# Fitting a minibinder to a helical surface of a Rhizobium protein

How can a small protein cover an oily patch while accommodating the charges around it? The site on this target, a putative transcriptional regulator from Rhizobium, mixes leucine, methionine and phenylalanine, which favor burial, with acidic and basic residues that need water or a polar partner.

The target sequence: MLQKTLADTTSTPTEAASDQTGQHVADMELGKRIKKRRQQLRLSQTALGAAVGVSFQQIQKYERGANRVSSSTLYEIAHVLETPITYFFEGLGQRSTLANCELNRKAAIREEFVATDEGQRLVDAFLAIPKKMRPKFISLLATFSREL

The starting binder, a helical protein of 73 residues: SIPAAQTTLQILRGMRSTVKRVGASRFPKSFERDLKDFLAAAEEEFAKAGGEDEDLREIIVAMRELLAELQAN

In silico complex, binder last:
């Protein structure tokens, strides 16, 4: 009990999770959903913290999106809040619709190429090259194509 | 495998044909530098194999022919 409380209080006033991970929007939304469910169950931040083994100050930081929530801590929070863990992630994959579309399009193009005979032969040839030579082969291809 | 080595050879020989067709001056110094680096790495691996890797030998020859094409300009 006391050891968990002390560890929690020492951990995190200086860490800006949003700046370190590029997931600031996701962390803020996760925090809002934690707060919403806690309030619906009429639990204090202190009660939720005690149930999951963290301080109320840590719960407060999670709810503001100021600290990242580890997967194991989120699992315990979801259990205490009687909430499916998927609730906390609904809609987050659409944070940047244009960026997600572009990533999916590039992935589809690469998968389509690799499925062709030409793509499979290129992959096989590359994997047959000794590991030490592979970066140099990639560089050779890039410089051949980039300037012309 | 033999099919994988043939694909690499086809790529290198295709590069040489392109250099021959459009002229070595169309290619940046960085391409020649990267070819020299790849060739040096291949020669090192070939020596480690005791000169017994026939596929790598052919690849080295193809790289040297490409380099000669770049330098003939």
């Amino acid at each position: 009990m006391l050891q968990k409380t002390l560890a929690d209080t020492t951990s995190t006033p200086t860490e800006a999770a949003s700046d370190q991970t590029g997931q600031h929007v996701a962390d803020m939304e996760l925090g809002k959903r934690i707060k919403k469910r806690r309030q619906q169950l009429r639990l204090s931040q202190t009660a939720l913290g005690a149930a999951v083994g963290v301080s109320f100050q840590q719960i407060q930081k999670y709810e503001r999106g100021a600290n990242r929530v580890s997967s194991s801590t989120l699992y315990e929070i979801a259990h205490v809040l009687e909430t499916p863990i998927t609730y906390f992630f609904e809609g987050l994959g659409q944070r940047s619709t244009l960026a997600n579309c572009e990533l999916n399009r590039k992935a589809a193009i690469r998968e389509e190429f690799v499925a062709t005979d030409e793509g499979q032969r290129l992959v096989d040839a590359f994997l047959a090259i000794p590991k030490k030579m592979r970066p140099k082969f990639i560089s050779l291809l890039a410089t051949f194509s980039r300037e012309l | 495998s033999i099919p994988a080595a043939q694909t690499t050879l086809q790529i290198l020989r295709g590069m040489r044909s392109t250099v021959k067709r459009v002229g070595a001056s169309r290619f940046p110094k960085s391409f020649e530098r990267d070819l020299k680096d790849f060739l040096a790495a291949a020669e090192e691996e070939f020596a480690k194999a005791g000169g017994e890797d026939e596929d790598l030998r052919e690849i080295i020859v193809a790289m040297r022919e490409l380099l000669a094409e770049l330098q003939a300009n």

All structures and outcomes here come from computation, and none from measurement. Each design makes one replacement in the template, the best binder so far, and is compared with it.

## 1. F31Y

Is the F31Y variant predicted to bind less well than the starting template? Yes, less well. Phe31, in the binder's second helix, rests against the target's Leu140, Thr143 and Phe144. Tyrosine adds only a hydroxyl, yet the variant cannot be placed reliably. Burying that polar group without a partner may be costly.

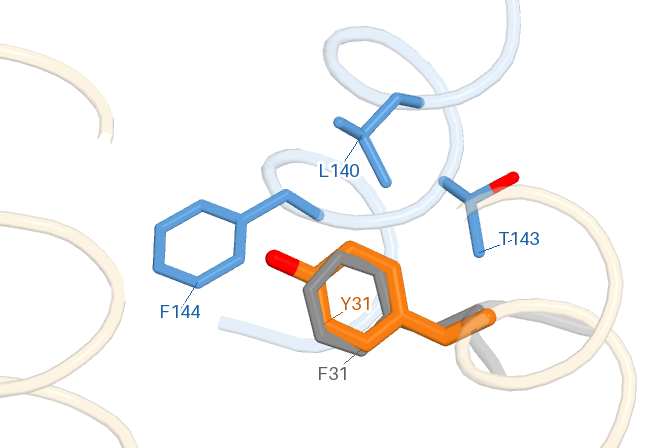
F31Y beside target Leu140, Thr143 and Phe144, with the old side chain gray, the new one orange and target residues blue. Each close-up shows one of several predicted models, with close polar atoms joined by dashes; the text follows the consensus of the predictions, so the two can differ.

## 2. F38E

Is F38E expected to increase affinity? No; a large decrease is expected. Further along the same helix, Phe38 lies against the target's Met133, Lys136 and Phe137. With glutamate, the binding geometry becomes uncertain. A charge among oily neighbors probably costs more than any attraction to Lys136 repays.

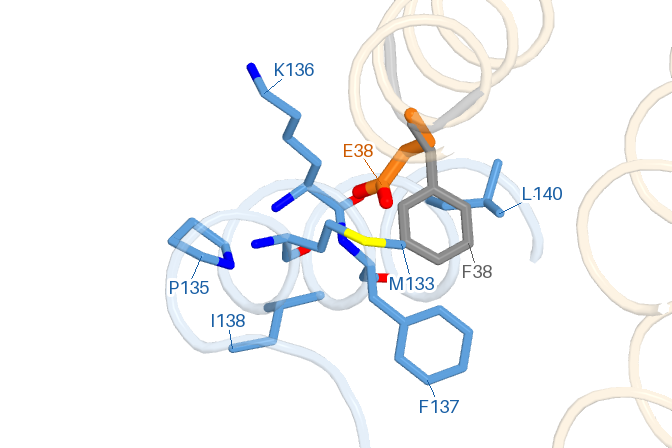
F38E laid onto the template's pose, with target residues including Met133, Lys136, Phe137 and Leu140.

## 3. M15Y

Weaker or stronger: the binder with M15Y? Much weaker, by prediction. Met15 reaches from the first helix to the target's Leu140, Leu141 and Phe144. A flexible methionine can presumably follow this surface where a broad, rigid ring cannot, though there is no dependable model of the variant to confirm it.

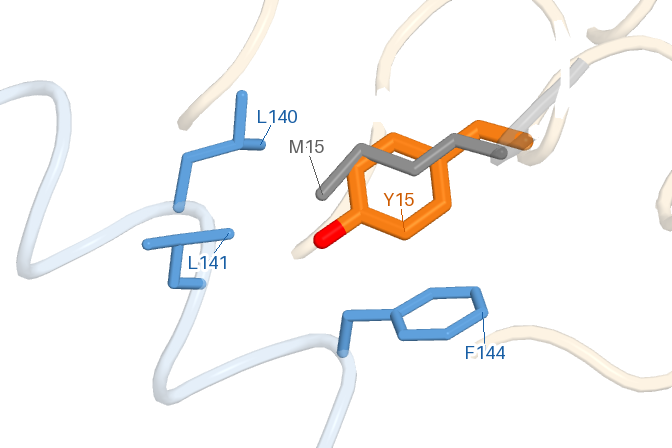
M15Y next to target Leu140, Leu141 and Phe144.

## 4. R26I

Is R26I predicted to bind less well than the template? Yes, far less well. Arg26, in the loop after the binder's first helix, makes no lasting contact with the target, and the variant's placement is unresolved, so contacts do not explain the loss. Isoleucine, which branches close to the backbone, may distort the loop.

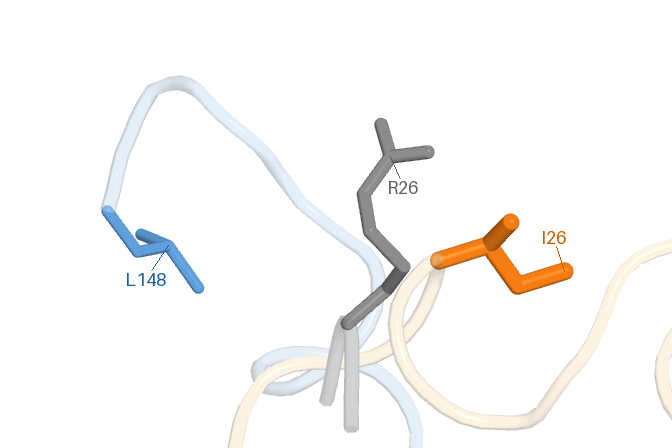
R26I near target Leu148.

## 5. A4P

Should we expect A4P to raise affinity? Yes, an increase is expected, and this design becomes the template. Ala4, early in the first helix, only grazes the target's Asp124, Ala125 and Ala128, whereas proline settles against Asp124 and Ala128. Proline often suits a helix's first turn, and may steady this one.

Elsewhere, binder Ile11 gains contact with target Phe137 and binder Leu56 with target Met133, while binder Asp34 loses its hydrogen bond to target Ser139.

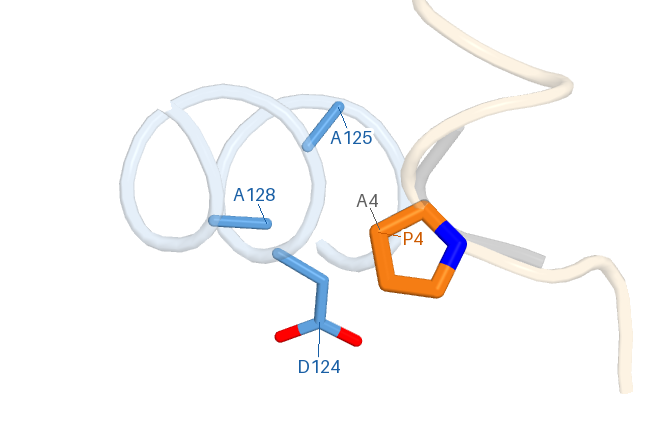
A4P with target Asp124, Ala125 and Ala128.

## 6. P4D

Weaker or stronger with P4D? Much weaker, the prediction says, so Pro4 stays. The proline ring meets the target's Asp124 and Ala128, but aspartate leaves no trustworthy bound arrangement. Repulsion from Asp124 is a plausible cause, along with the loss of nonpolar contact.

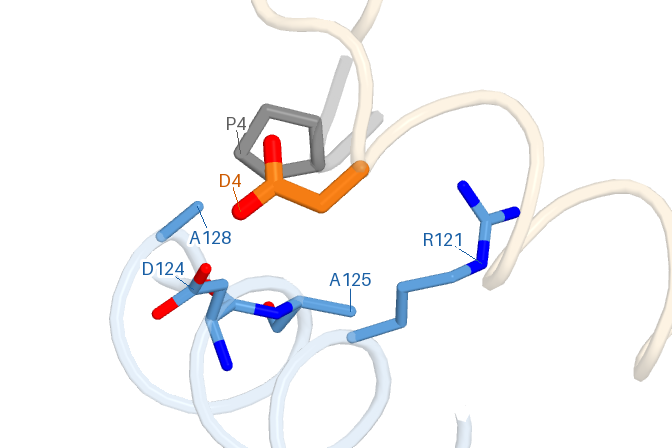
P4D with target Arg121, Asp124, Ala125 and Ala128.

## 7. L56Y

Does the modelled L56Y variant bind less well than the template? Yes, less well. Leu56, in the third helix, touches the target's Met133, while tyrosine meets Pro130 instead. Binder Ile11 also loses target Phe137, and binder Met15 and Phe38 lose target Leu140, which suggests that the larger ring disturbs the fit well beyond its own position.

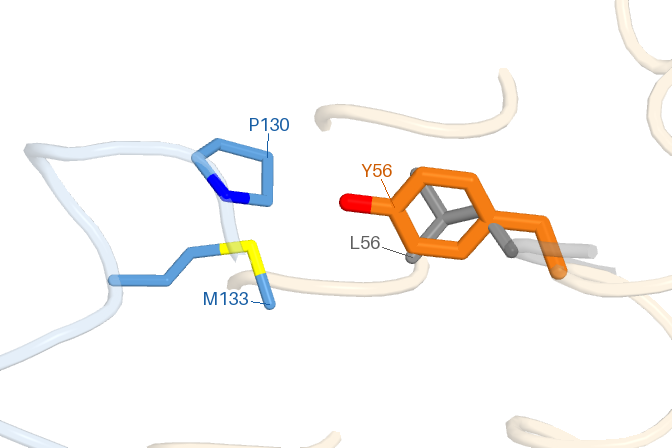
L56Y beside target Pro130 and Met133.

## 8. V22E

Is V22E expected to increase affinity? No; essentially no change is expected, and Val22 is kept. Neither side chain at this first-helix position engages the target consistently, so the new charge can probably remain in water. Contacts from binder Ile11 to target Phe137 and binder Pro28 to target Glu147 disappear without evident cost.

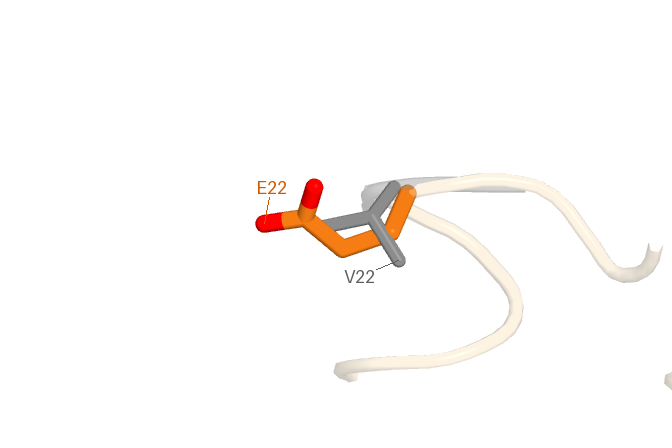
V22E, with no target residue close enough to draw.

## 9. I2P

Weaker or stronger: the binder with I2P? Neither, as computed, so the template stands. In the binder's opening loop, isoleucine and proline both lean on the target's Arg121. Either nonpolar side chain seems adequate there.

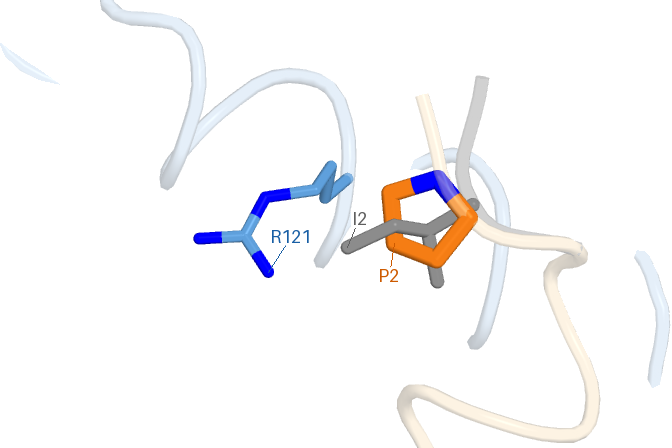
I2P beside target Arg121.

## 10. T8I

Is T8I predicted to bind less well than the template? No, about as well. Thr8, in the first helix, brushes the target's Ala125 and Ile129. Isoleucine sits more firmly against both and reaches Phe137, while binder Pro4 gains target Ala125. Extra contacts need not improve a design, and this replacement is set aside.

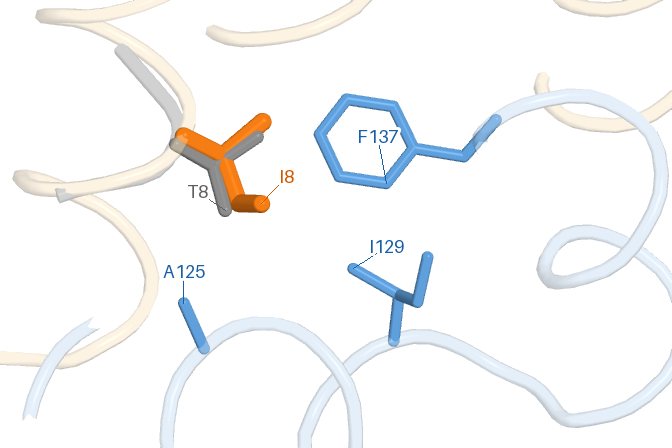
T8I among target Ala125, Ile129 and Phe137.

## 11. R26S

Should R26S increase affinity? No; little change is expected, and Arg26 remains. Both side chains only skim the target's Glu147. Since arginine proves dispensable here, the earlier loss with R26I more likely reflects isoleucine's shape or oiliness than the missing charge.

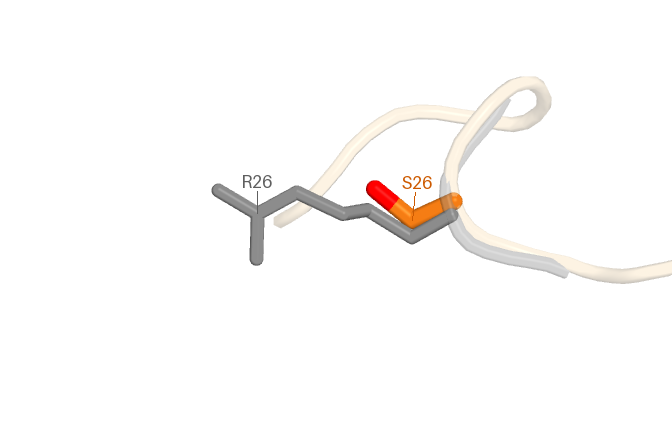
R26S, with no target residue near enough to show.

## 12. M15V

Weaker or stronger with M15V? Weaker, by prediction. Valine keeps methionine's contact with the target's Phe144 but gives up Leu140 and Leu141, although binder Pro4 gains target Ala125. With valine apparently too short and tyrosine too bulky, this position seems to need both reach and flexibility.

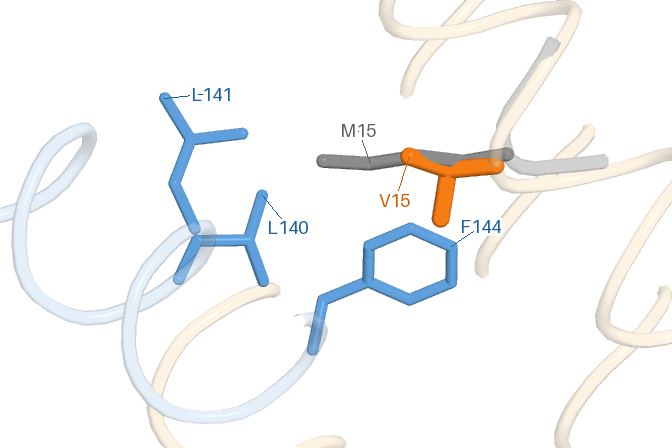
M15V facing target Leu140, Leu141 and Phe144.

## 13. I59W

Does the modelled I59W variant bind less well than the template? No, it binds better in the prediction and becomes the new template. Ile59, in the third helix, has no consistent target partner. Tryptophan extends to the target's Ile129, Pro130 and Met133. Its broad ring probably covers nonpolar surface beyond isoleucine's reach, outweighing the lost contact between binder Pro4 and target Ala128.

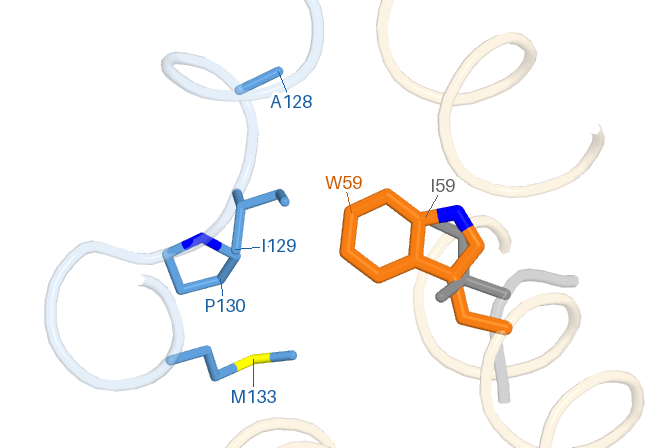
I59W with target Ala128, Ile129, Pro130 and Met133.

## 14. L35V

Is L35V expected to raise affinity? No; it is expected to stay about level, so Leu35 is retained. Both residues reach the target's Leu140 from the second helix.

Changes elsewhere may cancel out. Binder Thr8 gains a hydrogen bond to the backbone of target Ala125 and a contact with Ile129, and binder Met63 meets target Leu140. Meanwhile, binder Ile11 and Ala42 lose target Phe137 and Met133, respectively.

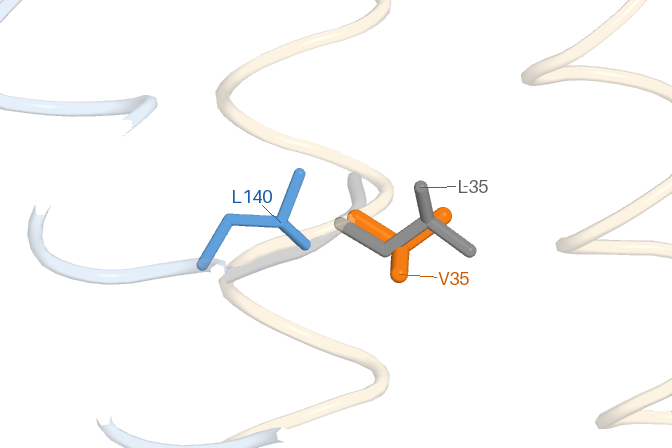
L35V beside target Leu140.

## 15. F38I

Weaker or stronger: the binder with F38I? Weaker, as computed. Isoleucine preserves contacts with the target's Lys136, Phe137 and Leu140 but misses Met133. Other contacts shift too: among them, binder Arg26 gains a hydrogen bond to the backbone of target Glu147, while binder Asp34 slips off target Ser139 and Leu140. The penalty is milder than with glutamate, suggesting that oiliness does part of phenylalanine's job and ring shape does the rest.

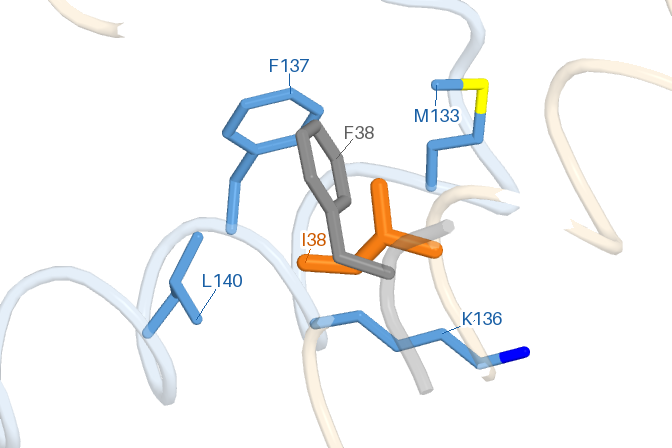
F38I among target Met133, Lys136, Phe137 and Leu140.

## 16. P28G

Is P28G predicted to bind less well than the template? No, better, and the replacement is carried forward. Pro28, in the loop between the binder's first two helices, rests against the target's Glu147. Glycine instead forms a hydrogen bond to that residue through its own backbone. Proline lacks a backbone NH, so supplying one is a likely source of the gain, perhaps helped by a more pliable loop.

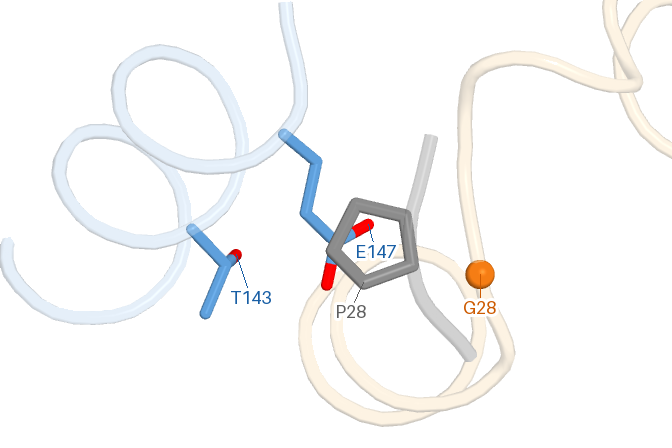
P28G near target Thr143 and Glu147.

## 17. L35W

Is L35W expected to increase affinity? No; no real change is expected, and the template is kept. Tryptophan touches the target's Leu140 just as leucine does, and binder Thr8 gains target Ile129. Given the similar result with valine, this position seems to accept hydrophobic side chains of quite different sizes.

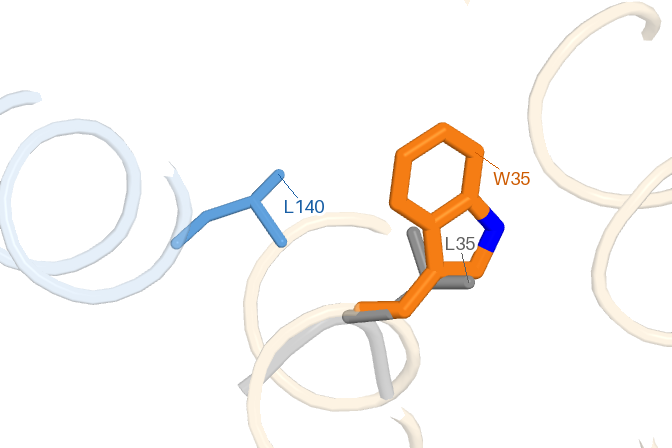
L35W beside target Leu140.

## What the target asks of a binder

The best design combines A4P, I59W and P28G, and is predicted to bind far better than the starting one.

Its sequence: SIPPAQTTLQILRGMRSTVKRVGASRFGKSFERDLKDFLAAAEEEFAKAGGEDEDLREWIVAMRELLAELQAN

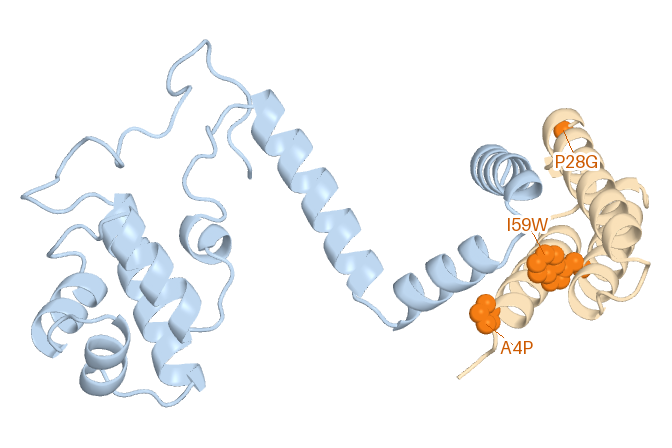
The final complex, with the target pale blue, the binder pale orange and side chains that differ from the start as orange spheres.

The predictions favor a closely fitted hydrophobic center: a flexible Met15 and aromatic Phe31 and Phe38 on the binder, covering the target's helical face from Met133 to Phe144. Beside it, they favor binder Leu56 against target Met133 and a large ring at binder position 59 over target Ile129 and Met133.

At the edges, they prefer proline at binder position 4, against target Asp124, and glycine at 28, offering its backbone to target Glu147. Binder Asp34 also forms a hydrogen bond to target Thr143, though its importance is untested. Binder positions 2, 8, 22 and 35 tolerate the replacements tried.

The predictions disfavor acidic side chains at binder positions 4 and 38, tyrosine at 15, 31 and 56, isoleucine at 26, and smaller, branched side chains at 15 and 38.